# Side-chain changes in a minibinder against a Nonlabens sorting domain protein

The target is a secretion system C-terminal sorting domain-containing protein from Nonlabens, and the sequence used may represent one domain of it. The binding site spans several strands and an adjoining loop.

Target sequence: MKILILSFLLGVMGFSSNAIPLEQPTTVHFQLVQKPEKMTLLANPIKDGTLKLSFEHVRSESVNVVIINSLGKRVFESKRSLNNQTQVFDVSSLASGIYFLRVNTDQSNFVKKLIVQ

Starting minibinder, 67 residues: SEAAEYRRRIADLADLFREMREQGEDPEDVREAARSFYRASERALRERLFPELLRRMRRLYESVMAQ

Folding the sequences together gives this model.
Amino acid sequence: MKILILSFLLGVMGFSSNAIPLEQPTTVHFQLVQKPEKMTLLANPIKDGTLKLSFEHVRSESVNVVIINSLGKRVFESKRSLNNQTQVFDVSSLASGIYFLRVNTDQSNFVKKLIVQ
Amino acid sequence: SEAAEYRRRIADLADLFREMREQGEDPEDVREAARSFYRASERALRERLFPELLRRMRRLYESVMAQ
């Protein structure tokens, strides 16, 4: 037995049209359930200057990675194609300390405390 | 300008602290972050005579610590 569930949202504001076909069907009968995108920080603290991120259930083609220091300053930023489940970044330029990791995909925003040793 | 940079940092950290809480990060980690930012920034903003930014930073800190 297969159950398929698709969630569909329509929102149209301020629309103007030269043609309106009245016969178009708009019925959607099933909704797909999608798992949330997941990111895992594989090593924290970082001891070798290497940031390793694992992604599951991602549907986005790329990711933006930002590291923020305790002064609120962005000290690292990199955009990467999500060709592999694991992404590795060289962050050996970071002094030891507490940082904050922000990782954005098209659909998700992940934030984590990052410790660099 | 330097004042504009600090205004941006305060706004970005406010968003960051809120998002950390929404995503279930340990509340103590959020408080530690806010404390570290407050301690690191208070002297700099006072020495640069940015009183509006100092008040904004303090309100952000107090908001996080009250949570």

The target's strands contribute I68, I98, Y99, F100, R102 and N109 through K113, and its loop contributes N69 through K73. All structures and effects described here are model-based predictions, untested by experiment. Each variant is built on and compared with the current lead, initially the starting design.

## The target loop and the edge of the strands

The first variant combines R9L and L16G in binder helix 1, where R9 rests against target G72 and L16 against target F100 and V111. With these changes, the binder is expected to bind far less tightly. No reliable bound arrangement emerges. Glycine removes a hydrophobic side chain and may destabilize the helix, but its effect cannot be separated from that of R9L.

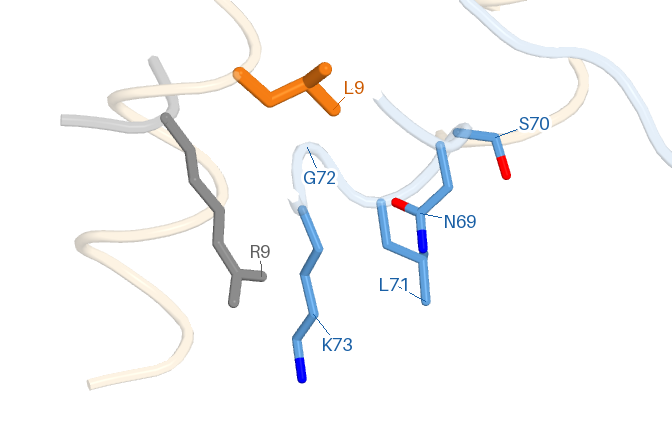
R9L near target N69 through K73, with the old side chain gray, the new one orange and target residues blue. These views use one predicted model apiece and draw its polar contacts as dashes; the description keeps to bonds found in a majority of the models.

Q23W replaces a helix 1 glutamine that hydrogen-bonds to the backbone of target N109 and V111 and touches F110. The prediction is a worse binder. W23 lies against target N109, while binder E25, D29 and E32 lose packing contacts, suggesting that the bulky ring shifts the binder on the strands.

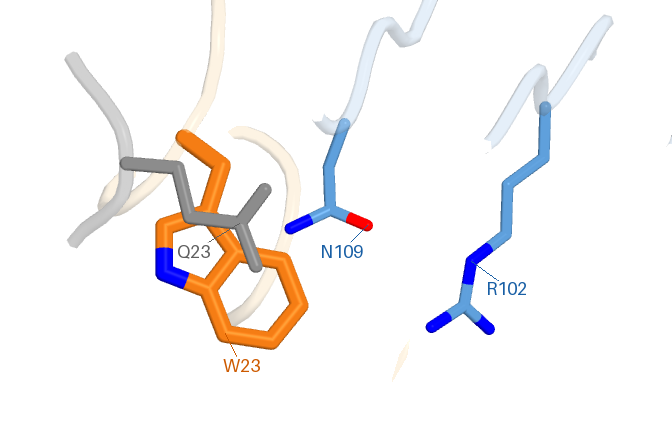
Q23W near target R102 and N109, with the old binder laid onto the new pose.

S41W and A44F place aromatic residues in helix 2, where S41 only grazes target L71 and A44 has no lasting target contact. This variant is predicted to be a stronger binder than the current lead. Both rings meet target L71, W41 hydrogen-bonds to the backbone of target S70, and binder F37 trades L71 for N69 and S70. Covering the loop's leucine probably helps, although neither change can be credited alone. Both are carried forward.

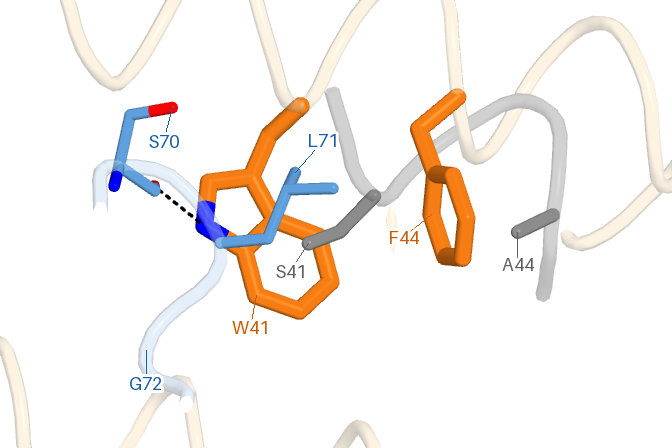
S41W and A44F beside target S70, L71 and G72.

## Contacts with target I98, K112 and G72

S36A removes the hydroxyl from a helix 2 serine that touches target I98. With this change, the binder is expected to bind about as tightly. Alanine keeps the contact, so the hydroxyl appears dispensable. The lead retains serine.

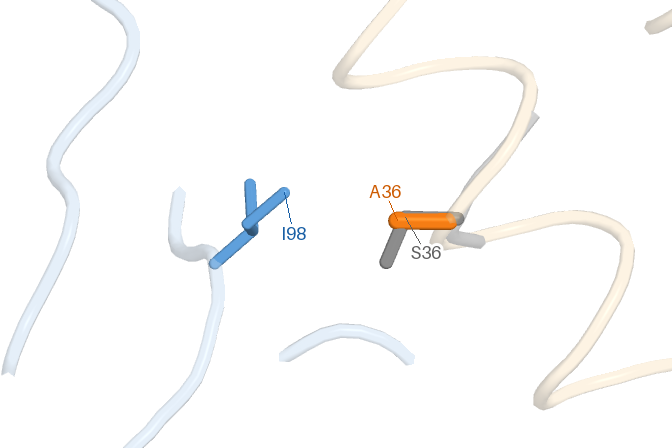
S36A beside target I98.

E25D shortens a residue in the binder's loop that forms a salt bridge with target K112. The change is predicted to be roughly neutral and is not adopted. Aspartate makes the same bridge, which apparently tolerates either length.

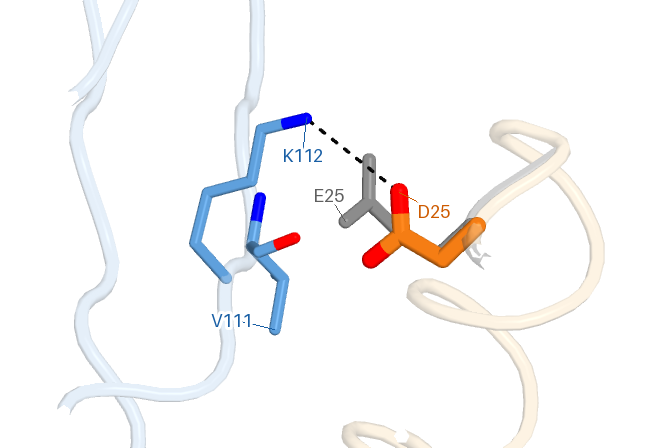
E25D near target V111 and K112.

R9E reverses the charge of the helix 1 residue lying against target G72. The variant is modelled as a much weaker binder than the current lead. E9 forms a salt bridge with target K73, but neither it nor binder L13 retains the G72 contact. The new ion pair seemingly cannot make up for a poorer fit against the loop.

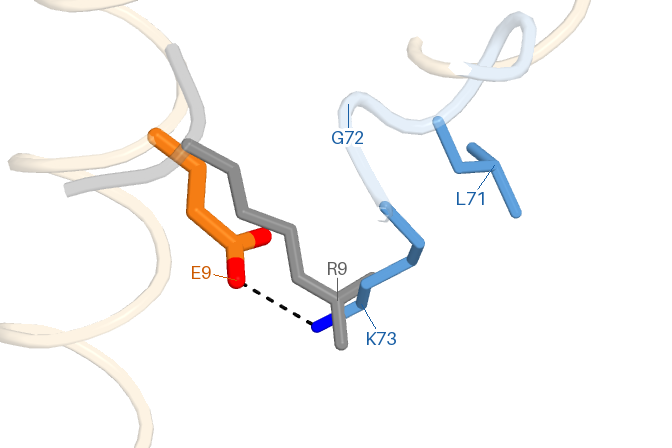
R9E near target L71, G72 and K73.

R9A instead trims that arginine beside target G72 to a methyl group. With R9A, the binder is expected to bind less tightly. Alanine makes no persistent target contact, suggesting that arginine's reach is useful, although removing it costs less than substituting an acid.

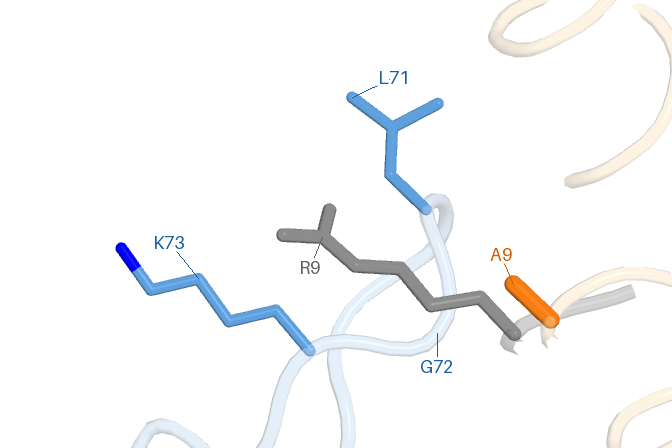
R9A near target L71, G72 and K73.

S36I puts a branched hydrophobic residue in place of the serine touching target I98. The computed effect is about neutral, and serine again stays. Isoleucine also contacts I98, so this position seems to gain little from extra nonpolar bulk.

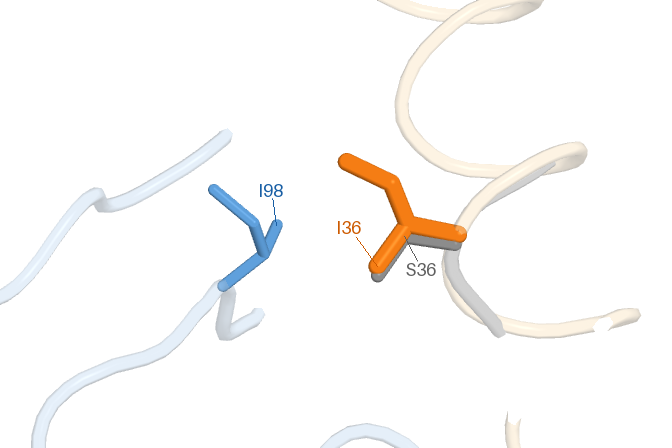
S36I beside target I98.

## The patch around target F100 and its polar rim

F37E replaces a helix 2 phenylalanine that contacts target N69, S70, I98, Y99 and F100. This variant is predicted to be a far weaker binder than the current lead. Glutamate reaches only S70 and F100, and binder L13 and M20 also lose contacts. Placing a charge against this largely nonpolar surface probably adds a desolvation cost to the lost packing.

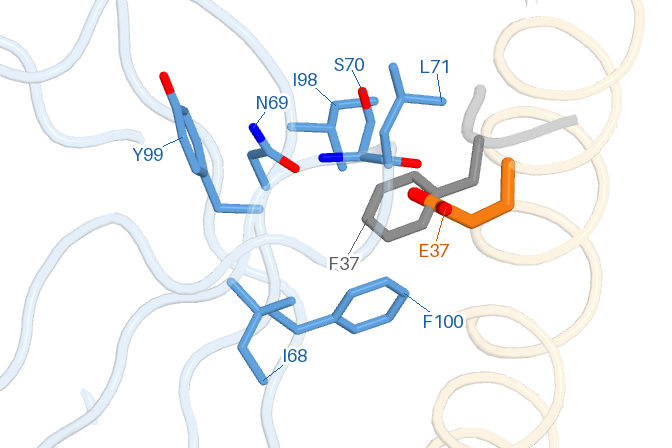
F37E among target I68 through L71 and I98 through F100.

E25W exchanges the glutamate paired with target K112 for a large aromatic residue. With it, the binder is expected to bind less tightly. W25 lies against target F100, V111 and K112, but the salt bridge is gone, binder L13 leaves target G72 and F100, and binder L16 leaves target I68. These losses appear to outweigh the new packing.

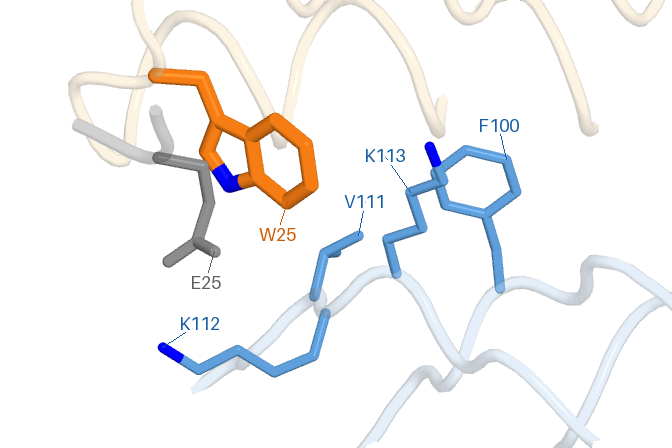
E25W near target F100, V111, K112 and K113.

E25Y substitutes tyrosine for the same partner of target K112. The prediction is a much worse binder. Y25 hydrogen-bonds to the backbone of target V111, while binder L13, L16 and M20 lose contacts. As with tryptophan, the likely cost is the missing salt bridge together with poorer seating of helix 1.

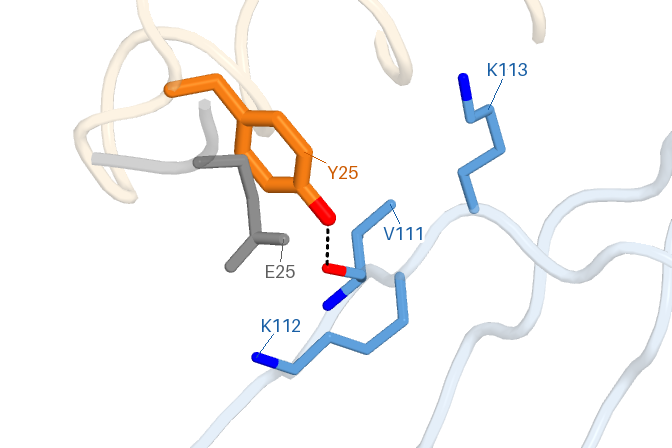
E25Y near target V111, K112 and K113.

Q23E converts to an acid the glutamine that touches target F110 and hydrogen-bonds to the N109 and V111 backbone. In predicted binding, this variant is little different from the current lead, which keeps Q23. Glutamate retains the F110 contact without the hydrogen bonds, suggesting that the earlier tryptophan suffers more from its size than from losing those bonds.

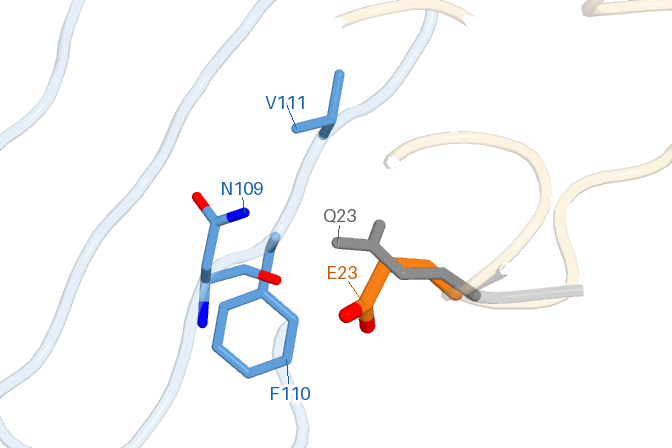
Q23E beside target N109, F110 and V111.

A33V enlarges a helix 2 alanine that only brushes target I98 and K113. With A33V, the binder is expected to bind more tightly. Valine sits against target I98, F100 and K113, probably filling space that alanine leaves open. This variant becomes the current lead.

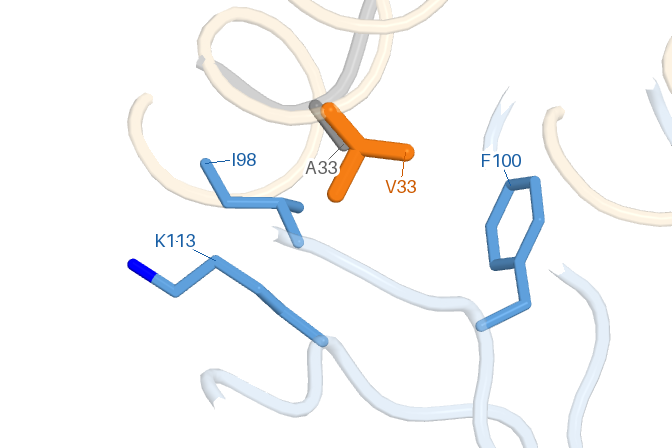
A33V near target I98, F100 and K113.

E25K and F37Q together alter the binder's salt-bridge partner for target K112 and the ring spanning target N69, S70 and I98 through F100. The pair is computed to give a far worse binder, with no dependable bound structure. Repulsion from K112 and lost aromatic packing are both plausible causes, but their contributions cannot be separated.

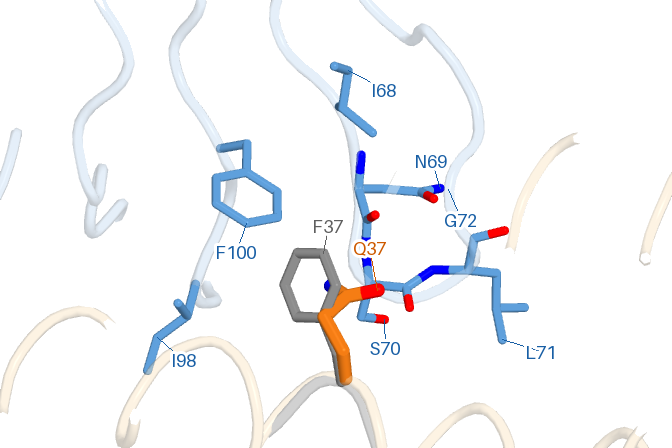
F37Q near target I68 through G72, I98 and F100, with the variant laid onto the earlier design's pose.

## Helix 3 and the target-facing helices

E62R reverses a charge in binder helix 3, at a position with no sustained target contact. The variant is predicted to be a stronger binder than the current lead. Arginine makes no sustained contact either, so the contacts do not explain the gain; an effect on long-range electrostatics or on the binder's fold is possible. E62R is carried forward.

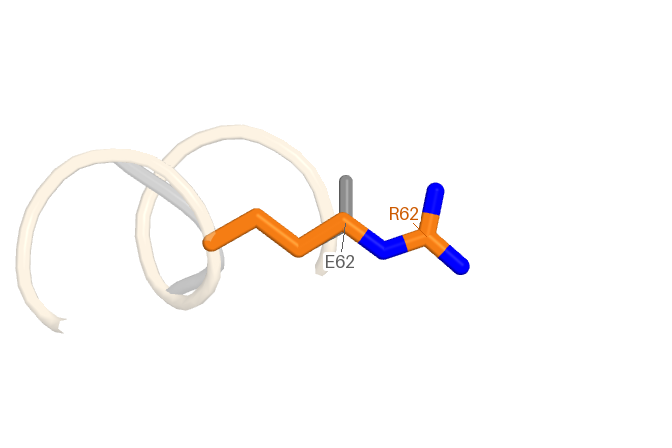
E62R, with no target residue close enough to be drawn.

F37L puts a smaller hydrophobic side chain in place of the ring touching target N69, S70 and I98 through F100. With leucine, the binder is expected to bind less tightly. L37 keeps only the F100 contact, and gains elsewhere, including a hydrogen bond from binder S36 to target S70, do not compensate. The position seems to need the ring's breadth as well as its hydrophobicity.

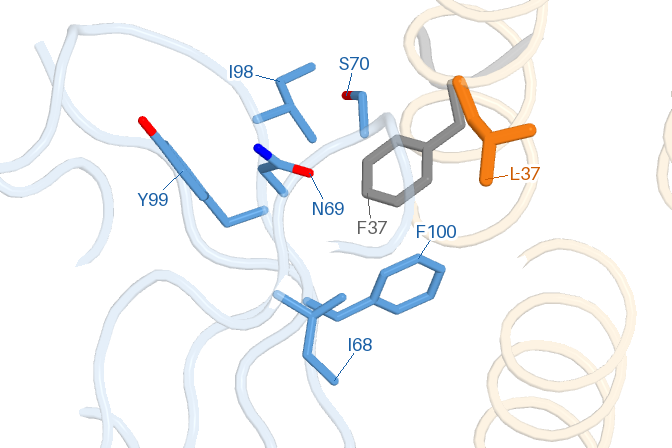
F37L among target I68 through S70 and I98 through F100.

R9L and L16V change helix 1 together. In the current lead, R9 touches target G72 and hydrogen-bonds to the L71 backbone, while L16 contacts target I68, F100, R102 and V111. The modelled result is a much worse binder. L9 scarcely reaches the loop, V16 keeps only F100, and binder V33 and F37 lose target I98. Shorter reach at both positions may contribute, though neither change is tested alone.

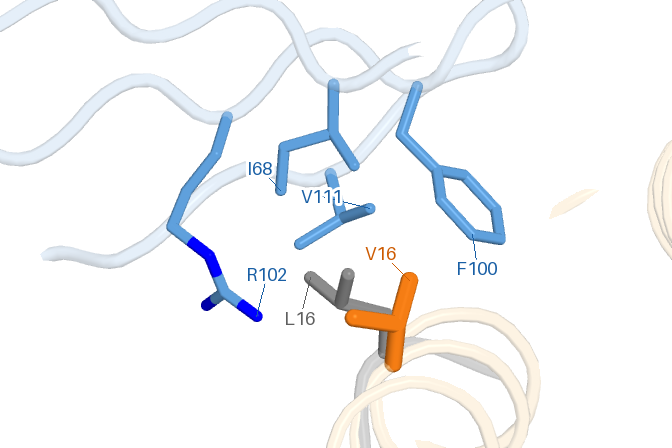
L16V near target I68, F100, R102 and V111.

E19D shortens a helix 1 glutamate that forms a salt bridge with target R102 and a hydrogen bond with N109. The variant is predicted to bind much like the current lead and is not adopted. Aspartate loses the bridge but keeps the hydrogen bond and touches target V111, so the bridge appears replaceable.

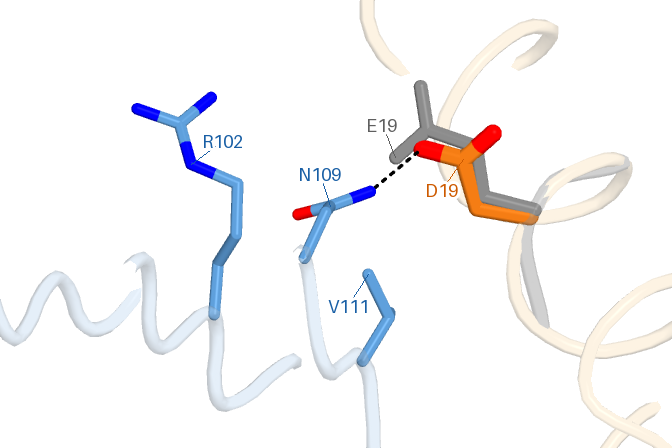
E19D near target R102, N109 and V111.

## The whole interface

The best design overall carries A33V, S41W, A44F and E62R. It is predicted to bind far better than the starting design, and its interface is modelled with confidence.

Final sequence: SEAAEYRRRIADLADLFREMREQGEDPEDVREVARSFYRAWERFLRERLFPELLRRMRRLYRSVMAQ

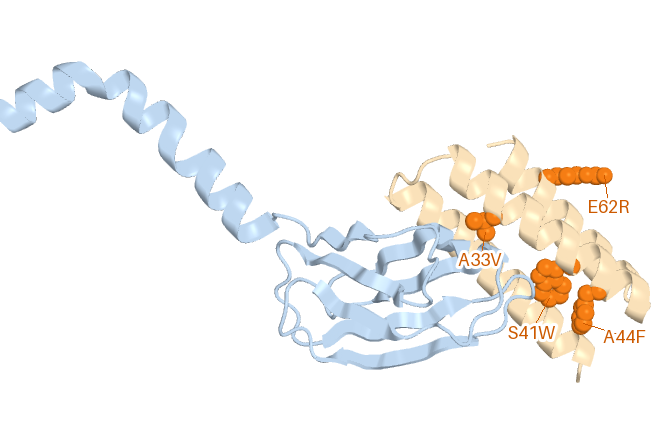
The final complex, with the target pale blue, the binder pale orange and side chains that differ from the start as orange spheres.

The predictions favor close hydrophobic coverage of target I98, F100 and L71. On the binder, this means phenylalanine at 37, valine at 33 and the aromatic pair W41 and F44. L13, L16 and M20 extend that surface, although none is tested alone. Around it, the predictions favor arginine at 9 against the target loop and an acid at 25 opposite target K112. Arginine at 62 is also favored, for unclear reasons.

Other binder positions are more permissive: 19 accepts either acid, 23 glutamine or glutamate, and 36 serine, alanine or isoleucine. The predictions argue against tryptophan at 23, bulky aromatics at 25, alanine or an acid at 9, shortening 9 and 16 together, and smaller or charged residues at 37. A new salt bridge or hydrogen bond appears to be a poor trade when it comes at the expense of established packing.